# Fitting an antibody Fv to ribosomal protein L30

The starting design was an antibody Fv directed at the 50S ribosomal protein L30 of Candidatus Woesearchaeota. Every structure and every statement about binding here came from computation rather than experiment.

Target sequence: MAKKKEISEELKLLKEKVKDGKAILGTERVLKQLRLGNLDRIFLASNCPSEVKKDLTINAGLVGATLIDLELSNEELGVLCKKNFFITVLGIVKE

Starting Fv: VH: EVQLEESGGGLVTPGGSLRLSCAASGYSLYDSRLSWVRQTPEKRLEWVAFINGVLDLISYPDTVKGRFTISRDDAKNTLYLQMSSLQSEDTAMYYCTRTRSYKKDYWGRGTTLTVSS VL: QAVVTQESALTTSPGETVTLTCRSSTGTAEAARYMNWVQEKPDHLFTGLIGAMGKRLAGVPVRFSGSLIGGKAALTITGAQTEDEAIYFCALNPLTYMVFGGGTKLTVL

Here is the predicted structure of the unmutated complex.
Amino acid sequence: MAKKKEISEELKLLKEKVKDGKAILGTERVLKQLRLGNLDRIFLASNCPSEVKKDLTINAGLVGATLIDLELSNEELGVLCKKNFFITVLGIVKE
Amino acid sequence: EVQLEESGGGLVTPGGSLRLSCAASGYSLYDSRLSWVRQTPEKRLEWVAFINGVLDLISYPDTVKGRFTISRDDAKNTLYLQMSSLQSEDTAMYYCTRTRSYKKDYWGRGTTLTVSS
Amino acid sequence: QAVVTQESALTTSPGETVTLTCRSSTGTAEAARYMNWVQEKPDHLFTGLIGAMGKRLAGVPVRFSGSLIGGKAALTITGAQTEDEAIYFCALNPLTYMVFGGGTKLTVL
């Protein structure tokens, strides 16, 4: 299975979960919920600062959450989520 | 890697129509902003359409709005540009591009459109 | 509508540092965020160099850098090489439109 095919499916999942109100937006809120083990996966904007990405990578590894690097910028991720602010990090809650 | 291959260019008389195609290989087009950019005989670059399926955005400059239509076929991983009411000033080399600001850019080698009586 | 203005031509020598500039009629903040740089070499070979926020794209030599200088987007080539002789376009590329500058022909003598 090609990487692009998997990313395309993850973006479709992301759009669905945002519409359903099951997304956590923002670095601080995602880190908090990630540390509590409440997130299934996290998405990073393409322009996520390296320090933030490093911290999230470590925490996701510790709790077994999936980390997805997007090609969308934080501006584009904001548009995707129908927000008037930029979104650098987004998390999907566990069912 | 991503490869973009344009086709469908040729000679058209004024008022005519033509469809350009851009086949992508290696990766899906879904998560990319894809554009048609043309280079005129005067060597100017002009954007003529783009589509971003993830963000549900399609945009055209006023110079082609209403005459050109961008679309894509995800099953064929192909981008299209349907052009109508062609005029001599549409004569150019047409490029399919993935011009995302934060990631590697990809440009095809172009296909030539000549509009001449 | 947005207008993007570039020098028409510049000349430099191998090993020298040269800076190309690009002004957007939409102002410095939009230039900083959305200005991209593309190189054209014969025959119709286009290569992206600098993306948004001055970020060097993958595979681009480190001698190319993007910045803001005096309210303009800038492409700096540190230690120019003869192979850098090319036409350089800047493109303002926000979410809803795209505008190219006229291109700068760089000669390396």

Binder residues are marked HC (heavy chain) or LC (light chain), and unmarked residues belong to the target. Numbering runs sequentially along each chain.

In the starting model, CDR-H1 lay along the target's N-terminal helix, with HC Tyr30 against Ser8, Leu11 and Lys12. CDR-H2 reached Lys15 through the backbone of HC Val54 and a salt bridge from HC Asp56, while HC Leu55 rested on Glu76 and Leu80 of a second helix. CDR-H3 covered the loops around Ser46 and Glu71. LC Tyr34 hydrogen-bonded to Glu75, LC Leu95 lay across Glu75 and Glu76, and LC Arg33 met Phe86.

Each mutant was built on, and compared with, the best design so far, called the incumbent.

## 1. HC Asn52Met

The HC Asn52Met mutant was predicted to bind more tightly than the starting design. In CDR-H2, the asparagine had only grazed Glu76, whereas methionine packed against it, probably because a longer, flexible, nonpolar side chain could lie along the glutamate's methylene groups. HC Leu55 also picked up Val79, and HC Tyr102 picked up Ser46. This mutant became the incumbent.

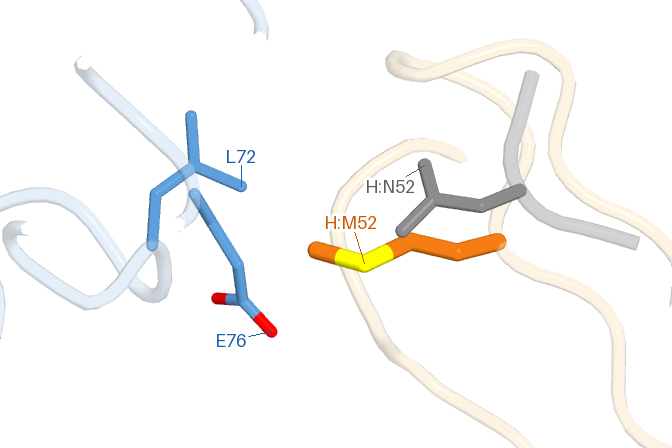
HC Asn52Met near Leu72 and Glu76, with the old side chain in gray, the new one in orange and target residues in blue. Here and below, any dashes link polar atoms that lie close in one sampled model; a bond that most other predictions lack is treated as absent in the text.

## 2. HC Arg100Tyr/Tyr102Pro

With HC Arg100Tyr/Tyr102Pro, the modelled hold on the target was about as firm as the incumbent's. In CDR-H3, HC Tyr100 leaned on Glu71 where the arginine had paired with Glu76, and proline gave up the old ring's contacts with Ser46, Asn47 and Ser73. A new salt bridge from HC Lys103 to Glu71 may have compensated. Neither substitution was kept.

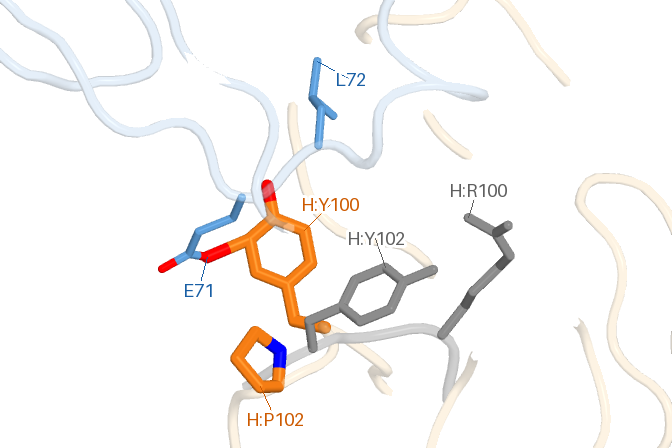
HC Arg100Tyr/Tyr102Pro near Glu71 and Leu72, with the old binder superimposed on the new pose.

## 3. HC Asp105Tyr

HC Asp105Tyr left predicted binding essentially where it was. Neither side chain at this CDR-H3 position made a lasting contact with the target. Nearby, HC Arg98 let go of Glu71 and HC Arg100 of Glu76, while HC Lys103 paired with Glu71, suggesting that these salt bridges could rearrange at little cost. The incumbent stayed.

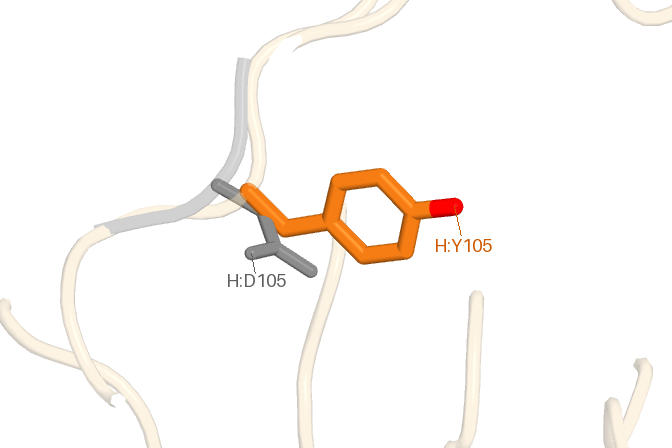
HC Asp105Tyr, with the old binder superimposed on the new pose and no target residue near enough to draw.

## 4. HC Ser28Ile

Computed binding was little affected by HC Ser28Ile. Like the serine, isoleucine at this CDR-H1 position found no steady partner, so its extra hydrophobic surface apparently went unused. The CDR-H3 salt bridges rearranged as in the previous mutant, and HC Tyr102 lost Ser73. The substitution was dropped.

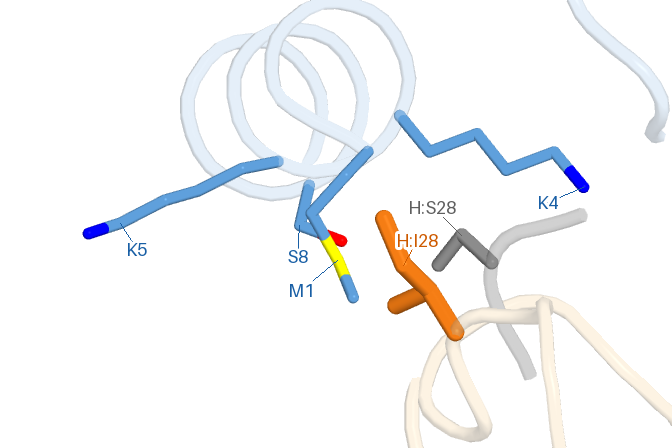
HC Ser28Ile with target Met1, Lys4, Lys5 and Ser8.

## 5. HC Leu55Arg with LC Arg33Lys

Given HC Leu55Arg and LC Arg33Lys, the mutant was expected to fall far short of the incumbent in binding. It could not be placed reliably on the target. HC Leu55 had nestled against Glu76, Val79 and Leu80, and LC Arg33 in CDR-L1 against Phe86. A long, charged side chain would plausibly suit the largely nonpolar Val79 and Leu80 patch poorly, but the two substitutions could not be separated. Both were discarded.

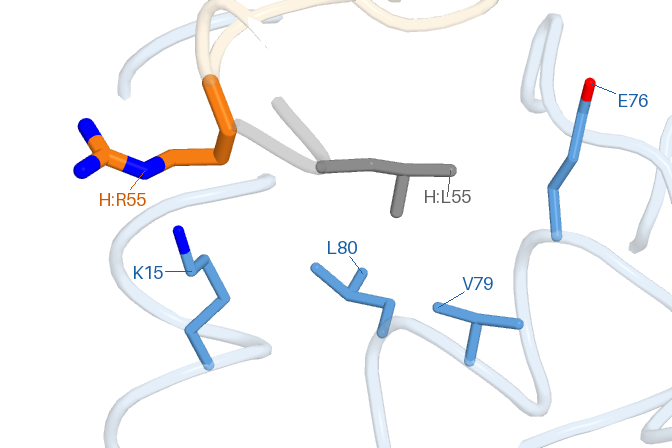
HC Leu55Arg near Lys15, Glu76, Val79 and Leu80, with the mutant superimposed on the earlier design's pose.

## 6. HC Val54Trp

The HC Val54Trp mutant was predicted to bind far less tightly than the incumbent. The CDR-H2 valine had sat against Leu11 while its backbone hydrogen-bonded to Lys15; with tryptophan, no trustworthy arrangement emerged. The indole was probably too bulky to let the loop approach the helix so closely. Valine stayed.

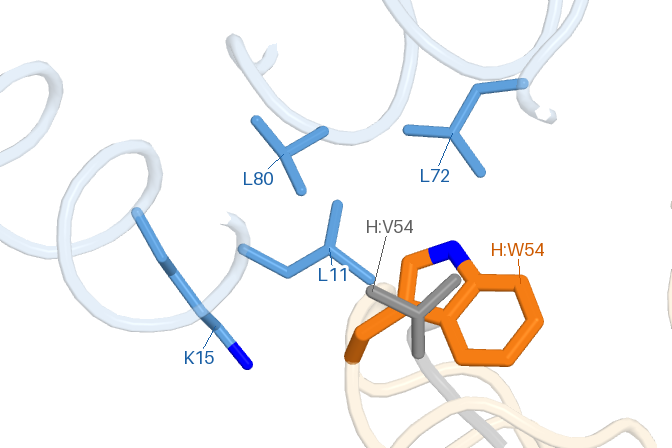
HC Val54Trp with target Leu11, Lys15, Leu72 and Leu80.

## 7. HC Tyr30Lys with LC Arg33Lys

Judged against the incumbent, HC Tyr30Lys with LC Arg33Lys had a much looser predicted hold. The complex was too uncertain to read new contacts from. The tyrosine had covered Ser8 and Leu11, and lysine would replace that flat ring with a positive charge beside a lysine-rich helix. The LC substitution, at the Phe86 contact, was again a possible contributor. Neither was kept.

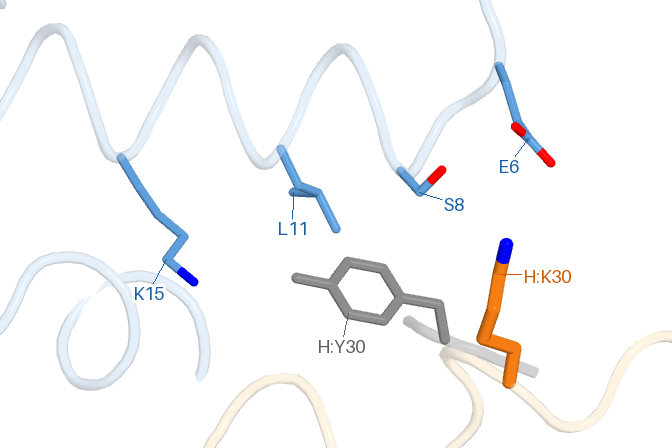
HC Tyr30Lys with target Glu6, Ser8, Leu11 and Lys15.

## 8. HC Tyr30Asn

HC Tyr30Asn on its own worsened predicted binding severely. Again the Fv found no convincing position on the target. Since asparagine is neutral and the LC was untouched, the simplest reading was that the ring's packing on Ser8 and Leu11 mattered, and that a short amide could not replace it. Tyrosine was retained.

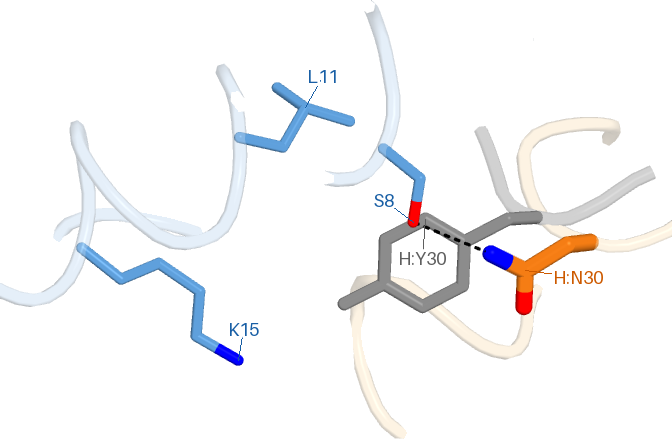
HC Tyr30Asn with target Ser8, Leu11 and Lys15.

## 9. HC Tyr102Arg

As for HC Tyr102Arg, modelled binding hardly moved. Arginine merely brushed Asn47, where tyrosine had lain across Ser46, Asn47 and Ser73, and the salt bridge from HC Arg98 to Glu71 disappeared. Together with the earlier proline mutant, this suggested that the ring contributed little on this polar surface. The incumbent stood.

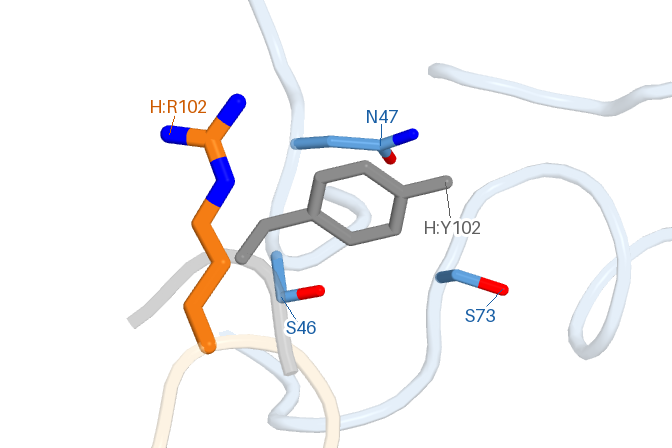
HC Tyr102Arg with target Ser46, Asn47 and Ser73.

## 10. HC Arg98Ser

With HC Arg98Ser, binding was expected to fall short of the incumbent's. Serine, at the base of CDR-H3, lost the arginine's salt bridge to Glu71 and made no steady contact. HC Arg100 switched from Glu76 to Glu71, HC Ser101 hydrogen-bonded to Glu76, and HC Tyr102 left Ser46. Other mutants had lost the same bridge without penalty, so the contacts did not fully explain this result; the arginine may also have supported the loop's shape. It was kept.

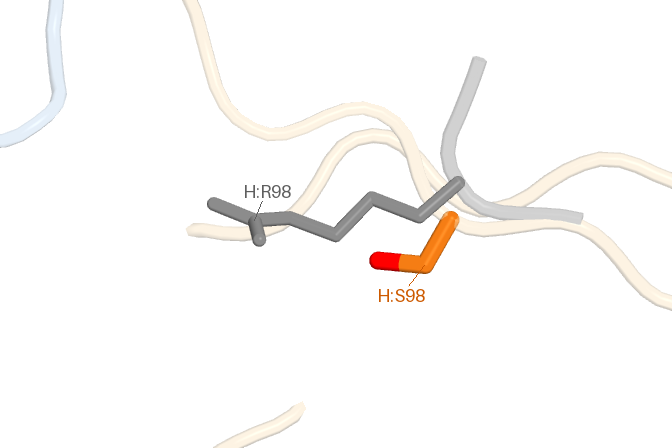
HC Arg98Ser, with the old binder superimposed on the new pose and no target residue within drawing range.

## 11. HC Ser28Asp/Gly53Glu

The HC Ser28Asp/Gly53Glu mutant was predicted to bind more tightly than the incumbent. Neither original residue had a steady contact. The new ones made only glancing ones, HC Asp28 with Lys4 and Ile7, and HC Glu53 in CDR-H2 with Lys15, while HC Arg98 lost its bridge to Glu71. Added negative charge facing the lysines may have helped, but such light contacts could neither establish that nor apportion the credit. Both were carried forward.

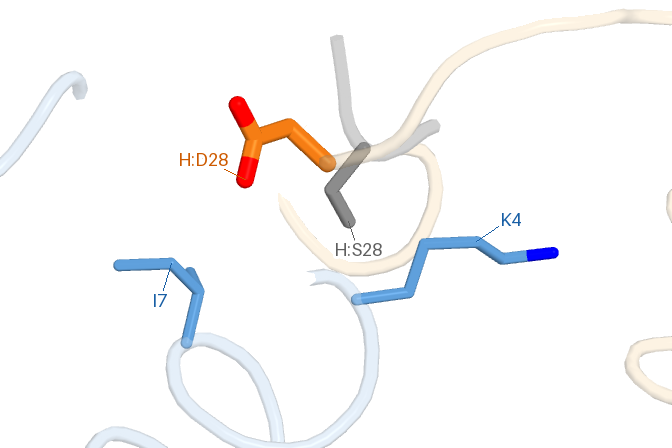
HC Ser28Asp with target Lys4 and Ile7.

## 12. HC Tyr102Glu

Against the new incumbent, HC Tyr102Glu made the computed hold neither firmer nor looser. Tyrosine had packed against Asn47 and hydrogen-bonded to it, whereas glutamate stayed clear of the target. Elsewhere, HC Asp56 gained a salt bridge to Lys82. The position had now tolerated either charge, and the substitution was not adopted.

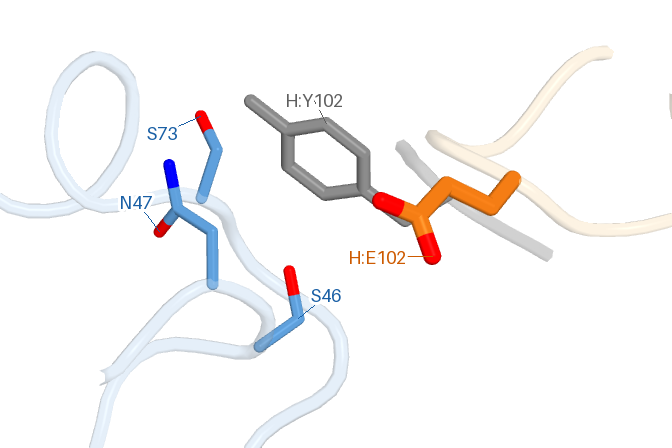
HC Tyr102Glu with target Ser46, Asn47 and Ser73.

## 13. HC Ser101Gly

HC Ser101Gly improved predicted binding. The serine's hydrogen bond to Glu76 gave way to a main-chain hydrogen bond between the glycine and Glu71. Without a side chain, CDR-H3 could probably bend into a conformation that met the target's backbone. In CDR-H1, HC Asp28 also settled onto Ile7 and HC Tyr30 gained a hydrogen bond to Lys15. This became the incumbent.

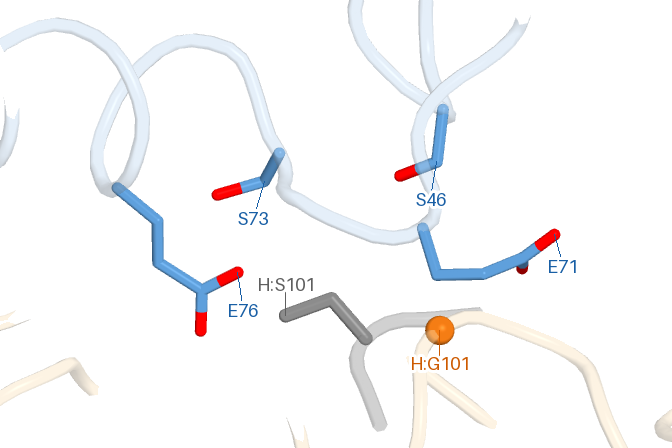
HC Ser101Gly with target Ser46, Glu71, Ser73 and Glu76.

## 14. HC Asp28Lys

In the case of HC Asp28Lys, modelled binding suffered. Aspartate had packed on Ile7 despite lying near the like-charged Glu6. Lysine only skimmed Ile7, and HC Tyr30 lost its hydrogen bond to Lys15, although HC Asp56 gained a bridge to Lys82. The target's lysine-rich N-terminus may have outweighed any attraction to Glu6. Aspartate stayed.

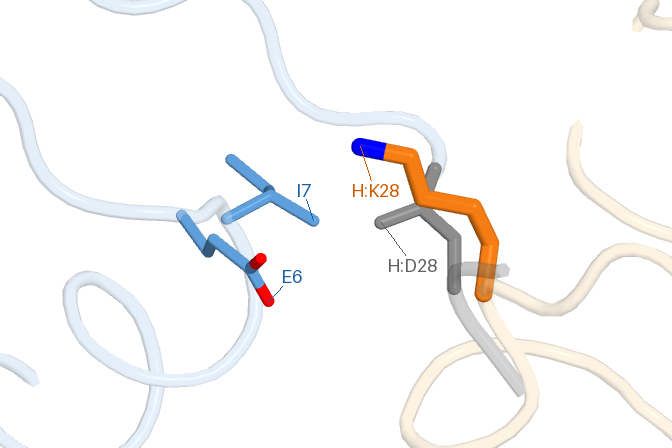
HC Asp28Lys with target Glu6 and Ile7.

## 15. HC Tyr30Pro/Asp31Ala

Given HC Tyr30Pro/Asp31Ala, the mutant was expected to bind far more weakly than the incumbent. The tyrosine had spanned Ser8, Leu11 and Lys12 and hydrogen-bonded to Lys15; proline scarcely reached Ser8. Alanine lost the aspartate's contact with Leu11. New contacts from HC Tyr27 to Lys4 and HC Arg100 to Glu71 evidently did not compensate. The result fitted a need for the ring, though the alanine's share was unknown. Both were rejected.

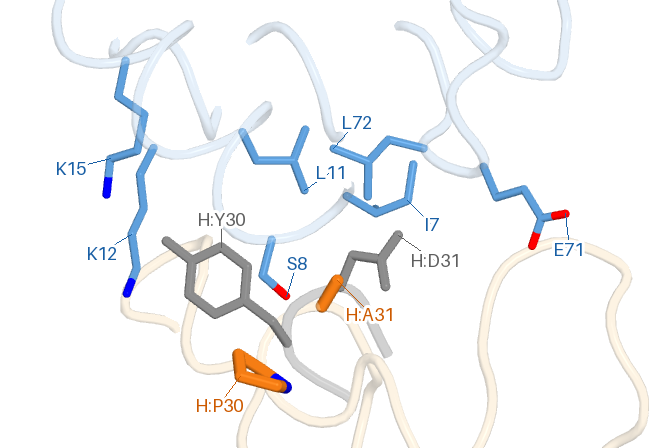
HC Tyr30Pro/Asp31Ala with target Ile7, Ser8, Leu11, Lys12, Lys15, Glu71 and Leu72.

## 16. LC Leu95Gly

The LC Leu95Gly mutant was predicted to bind much less tightly than the incumbent. The CDR-L3 leucine had covered Glu75 and Glu76, and glycine touched neither. LC Tyr34 lost its hydrogen bond to Glu75, and even the distant contacts of HC Asp28 with Ile7 and HC Tyr30 with Lys15 lapsed. The leucine, which was retained, seemed to steady the whole Fv on the target.

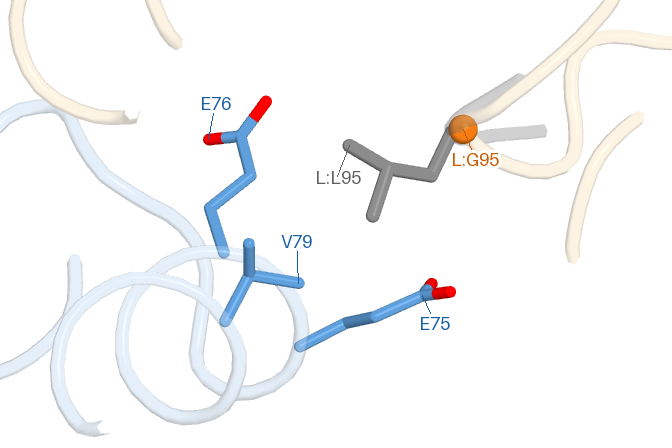
LC Leu95Gly with target Glu75, Glu76 and Val79.

## 17. HC Asp28Asn

With HC Asp28Asn, the modelled hold was about as firm as the incumbent's. The amide removed the like-charge pairing with Glu6 but touched Ile7 only lightly. Negative charge therefore seemed dispensable here, and since lysine had also loosened the Ile7 contact, its penalty more likely reflected its positive charge or length. The incumbent was unchanged.

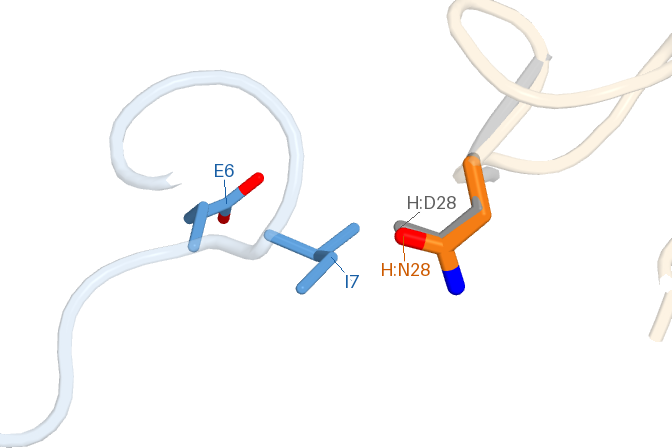
HC Asp28Asn with target Glu6 and Ile7.

## 18. HC Leu55Phe

HC Leu55Phe sharply worsened predicted binding. Phenylalanine kept the leucine's contacts with Glu76, Val79 and Leu80 and added Leu72. However, HC Met52 came away from Glu76, LC Leu95 from Glu75 and HC Asp28 from Ile7. The larger, rigid ring probably wedged the partners apart, gaining locally at the expense of the wider fit. Leucine stayed.

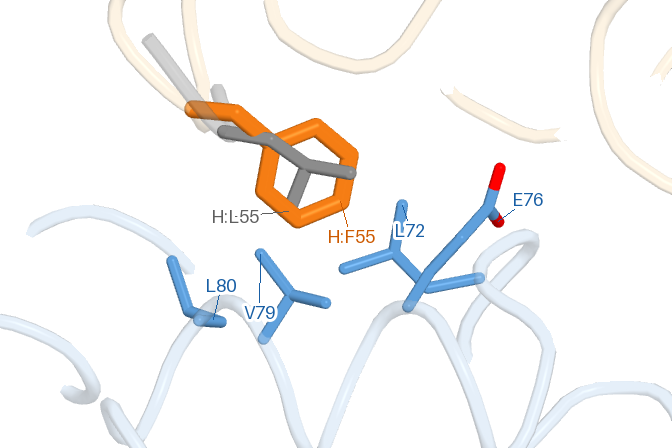
HC Leu55Phe with target Leu72, Glu76, Val79 and Leu80.

## The final design and what the target favored

The best design was mutant 13, carrying HC Ser28Asp/Asn52Met/Gly53Glu/Ser101Gly with the original LC. It was predicted to bind far better than the starting Fv, and its interface was modelled with confidence.

Final Fv: VH: EVQLEESGGGLVTPGGSLRLSCAASGYDLYDSRLSWVRQTPEKRLEWVAFIMEVLDLISYPDTVKGRFTISRDDAKNTLYLQMSSLQSEDTAMYYCTRTRGYKKDYWGRGTTLTVSS VL: QAVVTQESALTTSPGETVTLTCRSSTGTAEAARYMNWVQEKPDHLFTGLIGAMGKRLAGVPVRFSGSLIGGKAALTITGAQTEDEAIYFCALNPLTYMVFGGGTKLTVL

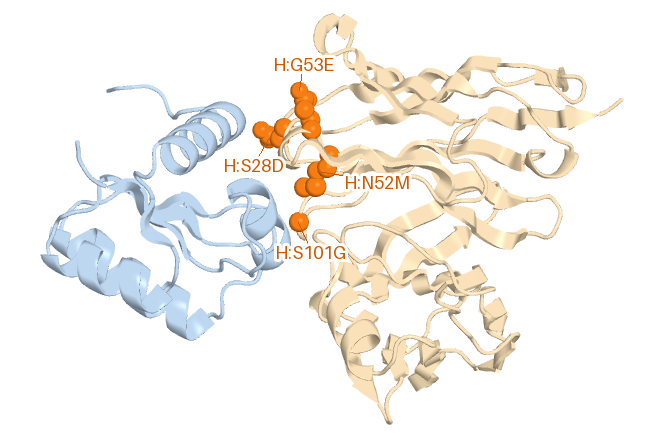
The whole final complex, with the target in pale blue, the binder in pale orange and side chains that differ from the start as orange spheres.

The predictions favored closely fitted packing on two helices. On the N-terminal helix, that meant tyrosine at HC 30 across Ser8, Leu11 and Lys12, and a compact valine at HC 54 against Leu11. On the second, it meant methionine at HC 52 along Glu76, leucine at HC 55 against Val79 and Leu80, and leucine at LC 95 over Glu75 and Glu76.

Between the helices, the models preferred glycine at HC 101, bonded to the backbone of Glu71, and arginine at HC 98, even though it had no steady contact in the final complex. The acidic pair at HC 28 and HC 53 was favored together, although asparagine served about equally at HC 28. HC 102 and HC 105 were tolerant, and the CDR-H3 salt bridges often changed with little predicted effect.

The predictions argued against removing the ring at HC 30 or the side chain at LC 95, placing lysine at HC 28, and forcing aromatic bulk into HC 54 or HC 55.